Nanobody variants against a NUDIX domain-containing protein from Haloarculaceae

Target: MSRIVEKACVYATRARDELLVFERPDADAGVRVPGGTVESDEPHQLAALRELEEECGVAGDRATYLGSIRRHHPRRPEIHHRHFFHAPVEERRDRWDHTVTGGGDDDGMVFRCYWLPVPAAPYALDHGFEALVHRLR

Starting nanobody, numbered sequentially along the chain, as is the target: EVQLVESGGGLVQPGGSLRLSCTASGMTFSIDFMGWYRQAPGNQRELAATIVLEEGPYYADSVKGRFTISRDKNTVYLQMNSLKPEDTAVYYCHLMPFRKRRPPDEYWGQGTQVTVSS

Every structure here is modelled, so each effect on binding is a prediction rather than a measurement.

1. Should I expect Y58I+R102Y to boost binding? In the binder, Y58 in CDR2 hydrogen-bonds to target D17 and touches P119 and R137, while R102 in CDR3 meets target E23 and V31 and forms a salt bridge with D126. No, expect a large decline. The variant finds no reliable pose, perhaps because it gives up both a hydrogen bond and a positive charge facing acidic residues. The starting design stays.

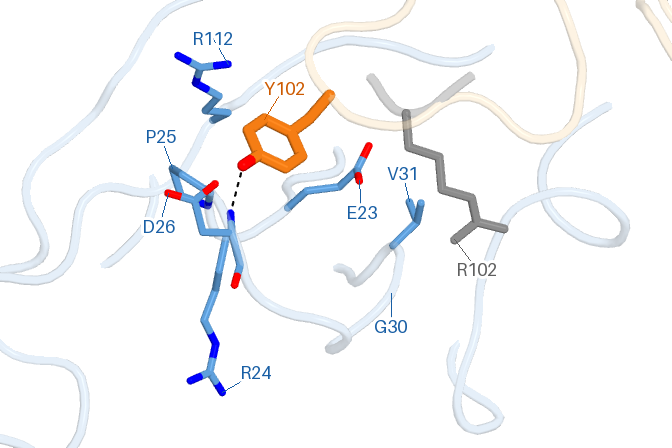
R102Y near target E23, G30 and V31, with the old side chain gray, the new one orange and target residues blue. Here and below, any dashes link polar atoms that lie close in one sampled model; the text follows the consensus of the predictions, so the two can differ.

2. Hypothetically, would V52L+R102K make binding worse or better, given that V52 in CDR2 touches target P119 and Y123, and R102 pairs with target D126? Better, by prediction, and this becomes the best design so far. L52 keeps only Y123, K102 keeps V31 and the salt bridge, and binder F33 gains target P119 and A120, though binder L47 and L53 lose contacts. Retaining the charge while rearranging the hydrophobic contacts may explain the gain.

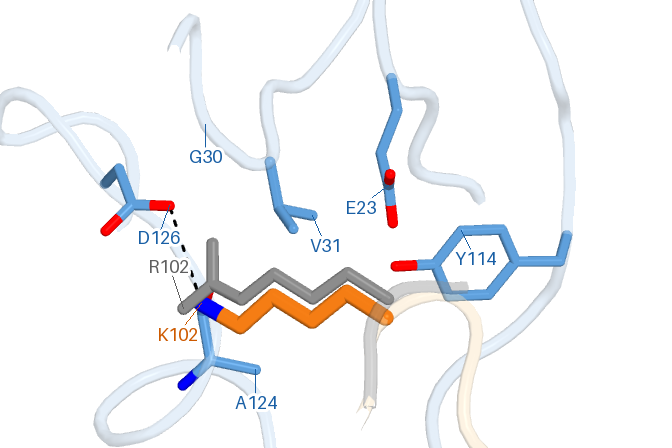
R102K near target V31 and D126.

3. Does F98I+E106Q favour binding or disfavour it? In CDR3, F98 lies against target A120, Y123 and A124, and E106 forms a salt bridge with target R95. It is predicted to favour it, and both mutations carry forward. The pose shifts: I98 touches only Y123, and Q106 hydrogen-bonds to the backbone of target W115. Binder F33 leaves target P117 and reaches Y123, while target E18 trades a hydrogen bond with binder Y37 for a salt bridge with binder R45. The benefit may come from this reseating as a whole.

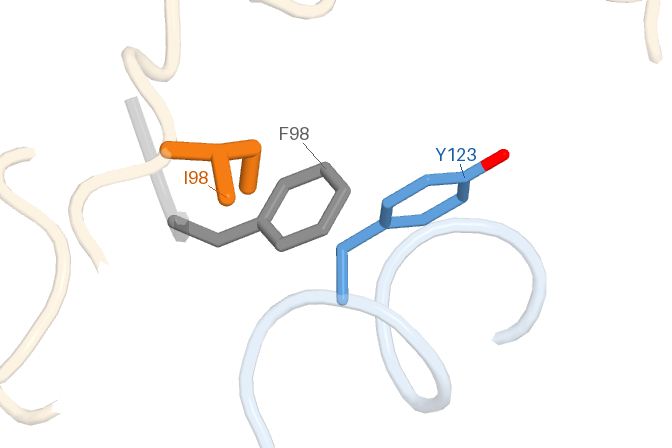
F98I beside target Y123, with the old binder laid onto the new pose.

4. I31 in CDR1 has no steady target contact, but R101 in CDR3 has a backbone hydrogen bond to target G30 and a salt bridge with D126. Should I worry that I31L+R101N might wreck binding? No, it seems to leave modelled binding about the same, and neither mutation is kept. L31 grazes target Y123, N101 only brushes the target's D28–G30 loop and D126, and binder E55 loses a hydrogen bond to Y123. The arginine's salt bridge appears dispensable.

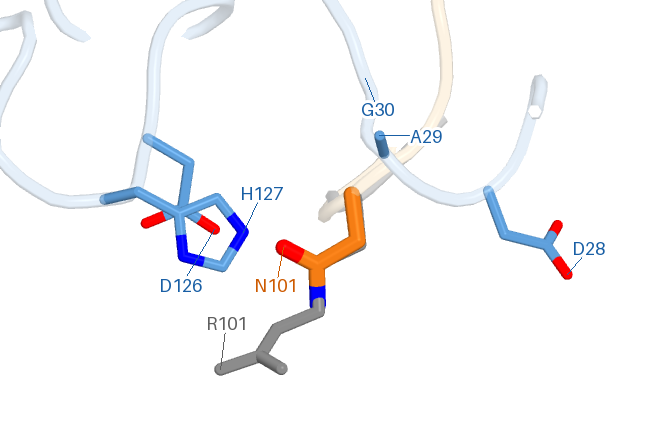
R101N near target D28, G30 and D126.

5. I'm curious: does F33I+K102F hold the target more firmly than the best design so far, where F33 in CDR1 covers target P119, A120 and Y123, and K102 now pairs with target D28? No, far less firmly, the prediction says. No convincing complex forms. Isoleucine may cover the helix less well than a ring, and phenylalanine cannot pair with an acid.

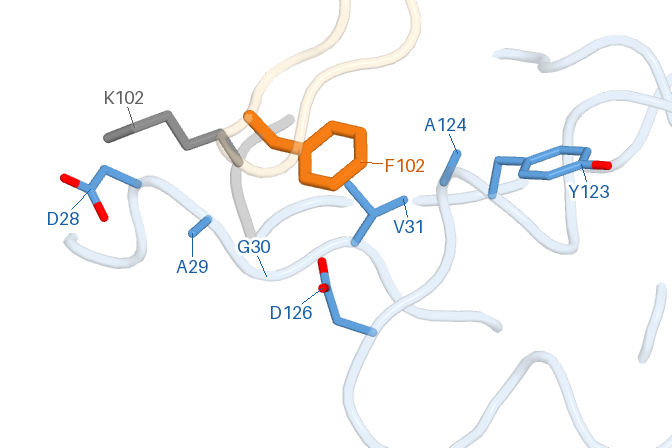
K102F near target D28, V31 and D126.

6. Can you tell me whether F33W+M96K+I98G affects binding? F33 rests on the target helix, M96 in CDR3 touches target L116 and P117, and I98 touches target Y123. It seems to: predicted binding weakens sharply, leaving no dependable pose. Extra bulk, a charge against a hydrophobic patch and a deleted side chain could each be responsible.

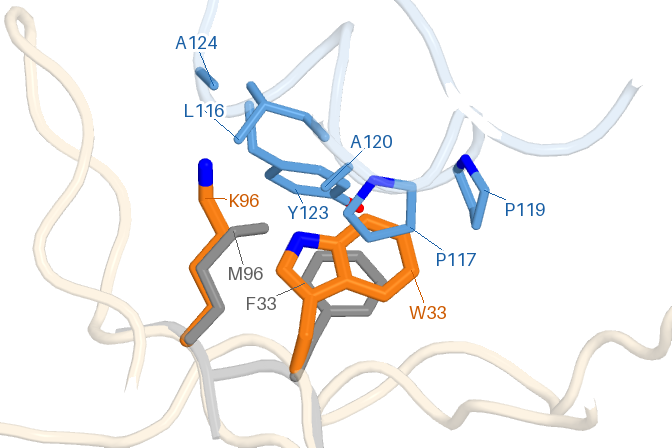
F33W+M96K near target L116, P117 and Y123, with the variant laid onto the earlier design's pose.

7. Should I expect F33G+Y58D to boost binding, when F33 covers target P119, A120 and Y123, and Y58 touches target P119 and hydrogen-bonds to D17? No, expect a steep decline. The model cannot place this variant with confidence. Both rings around P119 are gone, and the new aspartate may repel target D17.

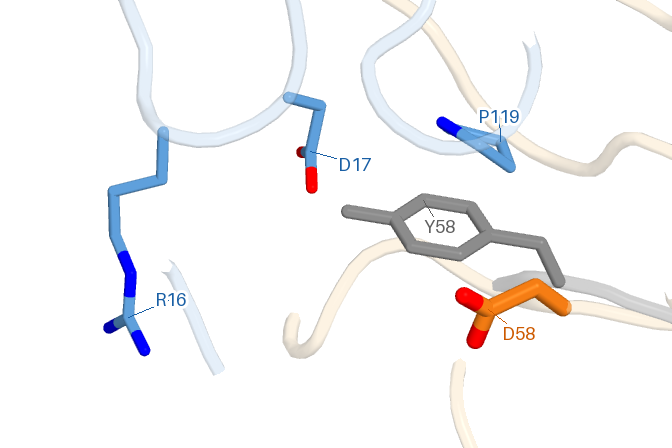
Y58D near target D17 and P119, with the variant laid onto the earlier design's pose.

8. Hypothetically, would Y58H+I98W+R101Y make binding worse or better? Y58 meets target D17 and P119, I98 meets Y123, and R101 meets G30 and D126. Much worse, as computed, with no settled pose. Histidine may not reach as far as tyrosine's hydroxyl, and the larger rings may crowd CDR3.

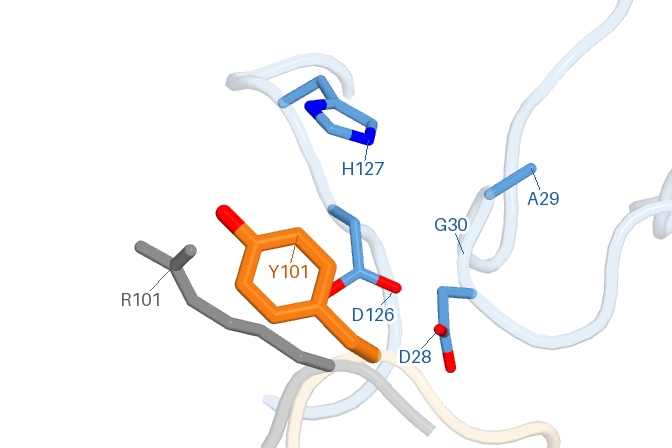
R101Y near target D28, G30 and D126.

9. Does F33W+H94M+M96Y favour binding or disfavour it, with F33 on the target helix, H94 in CDR3 against target P117, and M96 against L116 and P117? It strongly disfavours it in the prediction, and no trustworthy pose emerges. Enlarging both 33 and 96 may overfill the space around target P117 and A120.

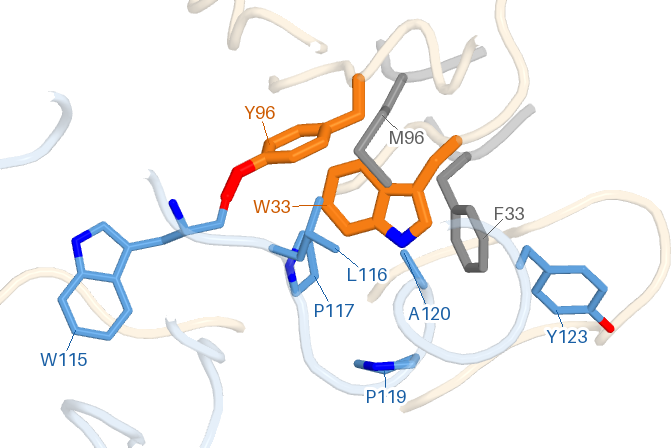
F33W+M96Y near target L116, P117, A120 and Y123.

10. In CDR2, T50 just grazes target P119, while Y58 touches it and hydrogen-bonds to D17. Should I worry that T50Y+Y58L might wreck binding? Yes, binding is predicted to worsen greatly. The binder's placement becomes uncertain. Leucine cannot make that hydrogen bond, and a tyrosine at 50 apparently cannot make up for it.

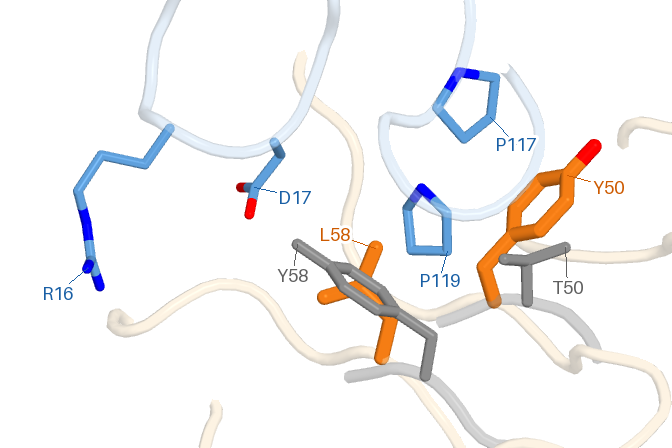
T50Y+Y58L near target D17, P117 and P119.

11. Does F33H+R101K, I wonder, hold the target more firmly than the best design so far, where F33 covers target P119, A120 and Y123, and R101 engages G30 and D126? No, it is predicted to bind far less firmly. H33 touches P117 and A120 but loses P119 and Y123, and K101 makes only faint contacts. Since variant 4 tolerates losing R101, the smaller, more polar ring at 33 is the likelier cause, though it is not tested alone.

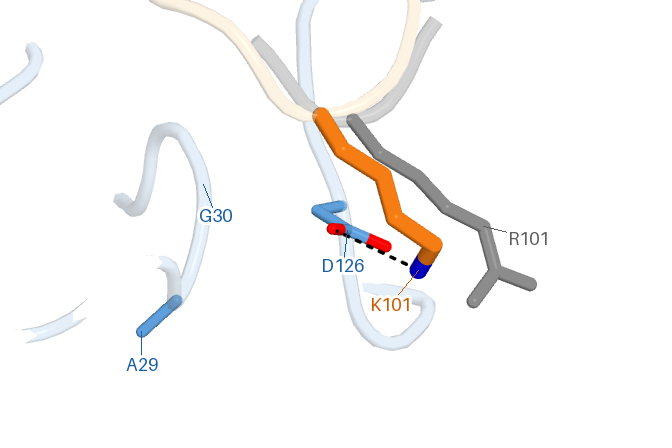
R101K near target A29, G30 and D126.

12. Can you tell me whether F29A+M96L+R101N affects binding? F29 in CDR1 has no steady target contact, M96 touches target L116 and P117, and R101 engages G30 and D126. It seems to: predicted binding improves, making this the best design so far. A29 stays clear, L96 keeps both neighbours, and N101 skims the target. Binder Y37 regains its hydrogen bond to target E18 and binder Q106 adds target L116, while binder E55 loses its bond to Y123. Leucine may fit the hydrophobic patch more snugly, but no single mutation can be credited.

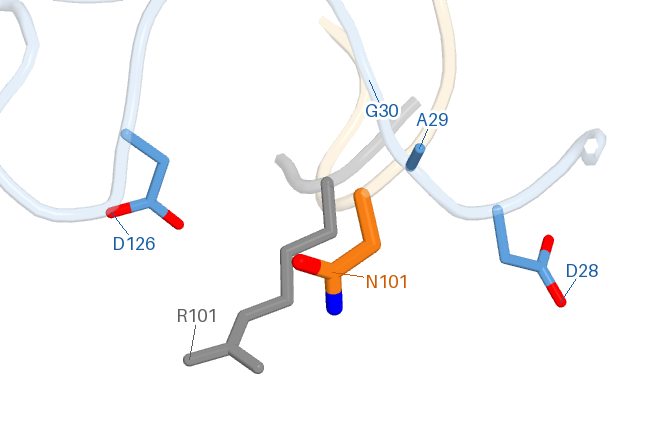
R101N near target D28, A29, G30 and D126.

13. Should I expect L96F+I98V+P104G to boost binding? In CDR3, L96 touches target L116 and P117, I98 touches Y123, and P104 touches V31 and L116. No, expect a decline, so variant 12 stays. F96 keeps L116 but swaps P117 for A120 and A124, V98 still meets Y123, and G104 makes backbone hydrogen bonds to target E23 and Y114. Those bonds may not repay the loss of proline's packing and rigidity.

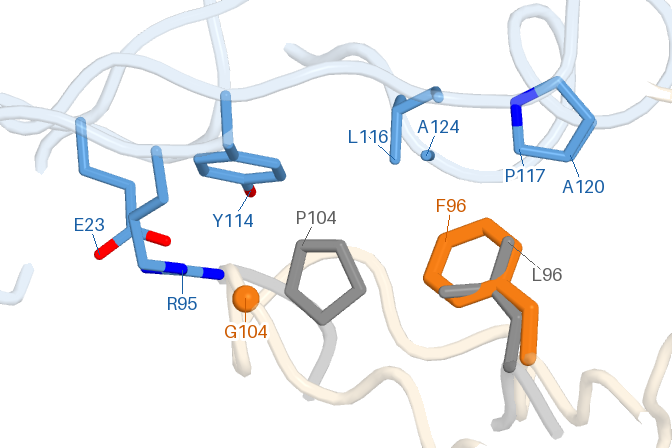
L96F+P104G near target E23, Y114, L116 and A120.

14. Hypothetically, would I31L+G56D make binding worse or better, when neither I31 in CDR1 nor G56 in CDR2 steadily touches the target? Neither, as predicted, and the variant is set aside. L31 reaches target Y123 and D56 stays clear. Binder residues 33, 52 and 98 already surround that tyrosine, so another neighbour may add little.

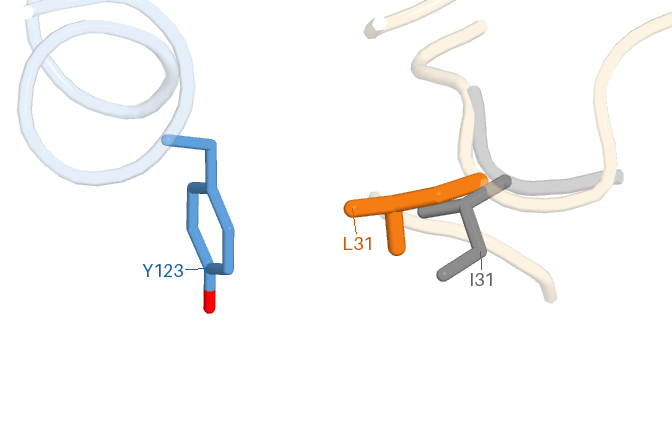
I31L beside target Y123.

15. Does I31L+D32N+G56D favour binding or disfavour it, given that none of these CDR1 and CDR2 residues has a lasting target contact? Neither, the prediction suggests, and variant 12 remains. L31 grazes target Y123, while N32 and D56 make no steady contact, which probably explains why removing the charge at 32 matters little.

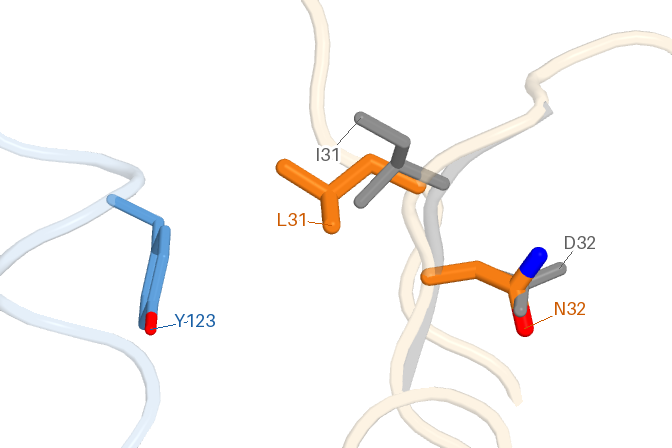
I31L+D32N near target Y123.

16. Y58 hydrogen-bonds to target D17 and touches P119, and L96 sits against target L116 and P117. Should I worry that Y58N+L96P might wreck binding? Yes, binding is predicted to worsen severely. The pose shifts, N58 keeps only P119, P96 moves to target A120, and binder F33 loses target Y123. Asparagine is probably too short to reach D17, and proline may distort the base of CDR3.

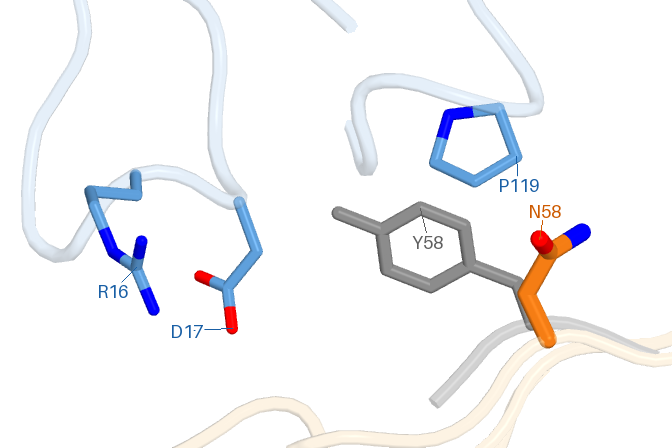
Y58N near target R16, D17 and P119.

The best design overall is variant 12, predicted to bind far better than the start, with a confidently modelled interface. It carries F29A+V52L+M96L+F98I+R101N+R102K+E106Q.

Final sequence: EVQLVESGGGLVQPGGSLRLSCTASGMTASIDFMGWYRQAPGNQRELAATILLEEGPYYADSVKGRFTISRDKNTVYLQMNSLKPEDTAVYYCHLLPIRKNKPPDQYWGQGTQVTVSS

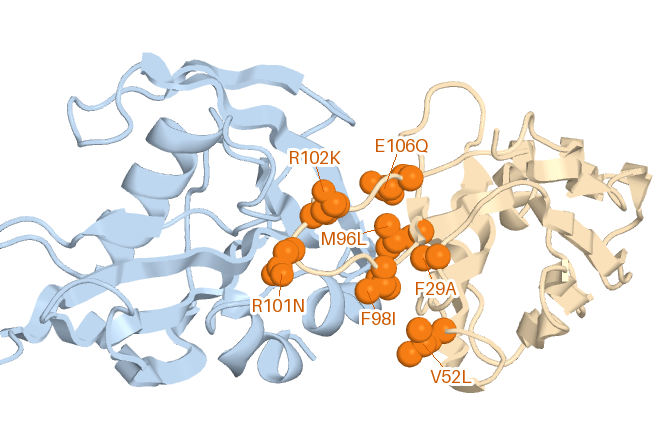
The final complex, with the target pale blue, the binder pale orange and side chains that differ from the start as orange spheres.

The predictions favour a closely fitted hydrophobic cover over the target's L116–Y123 stretch: binder F33 across P119, A120 and Y123, aliphatic L52 and I98 beside Y123, and L96 and P104 against L116. Polar contacts surround it. Binder Y58 and Y37 hydrogen-bond to target D17 and E18, Q106 bonds to the W115 backbone, and framework R45 and D61 pair with target D94 and R16. Binder positions 31, 32 and 56 appear tolerant, and 101 need not be charged.

Every variant that replaces F33 or Y58 is predicted to fare far worse, so the predictions favour keeping both rings. They also argue against a charge, an aromatic ring or proline at 96, glycine or tryptophan at 98, glycine at 104, and an aromatic in place of the basic residue at 102. Each of these mutations comes with others, so the individual lessons remain inferences.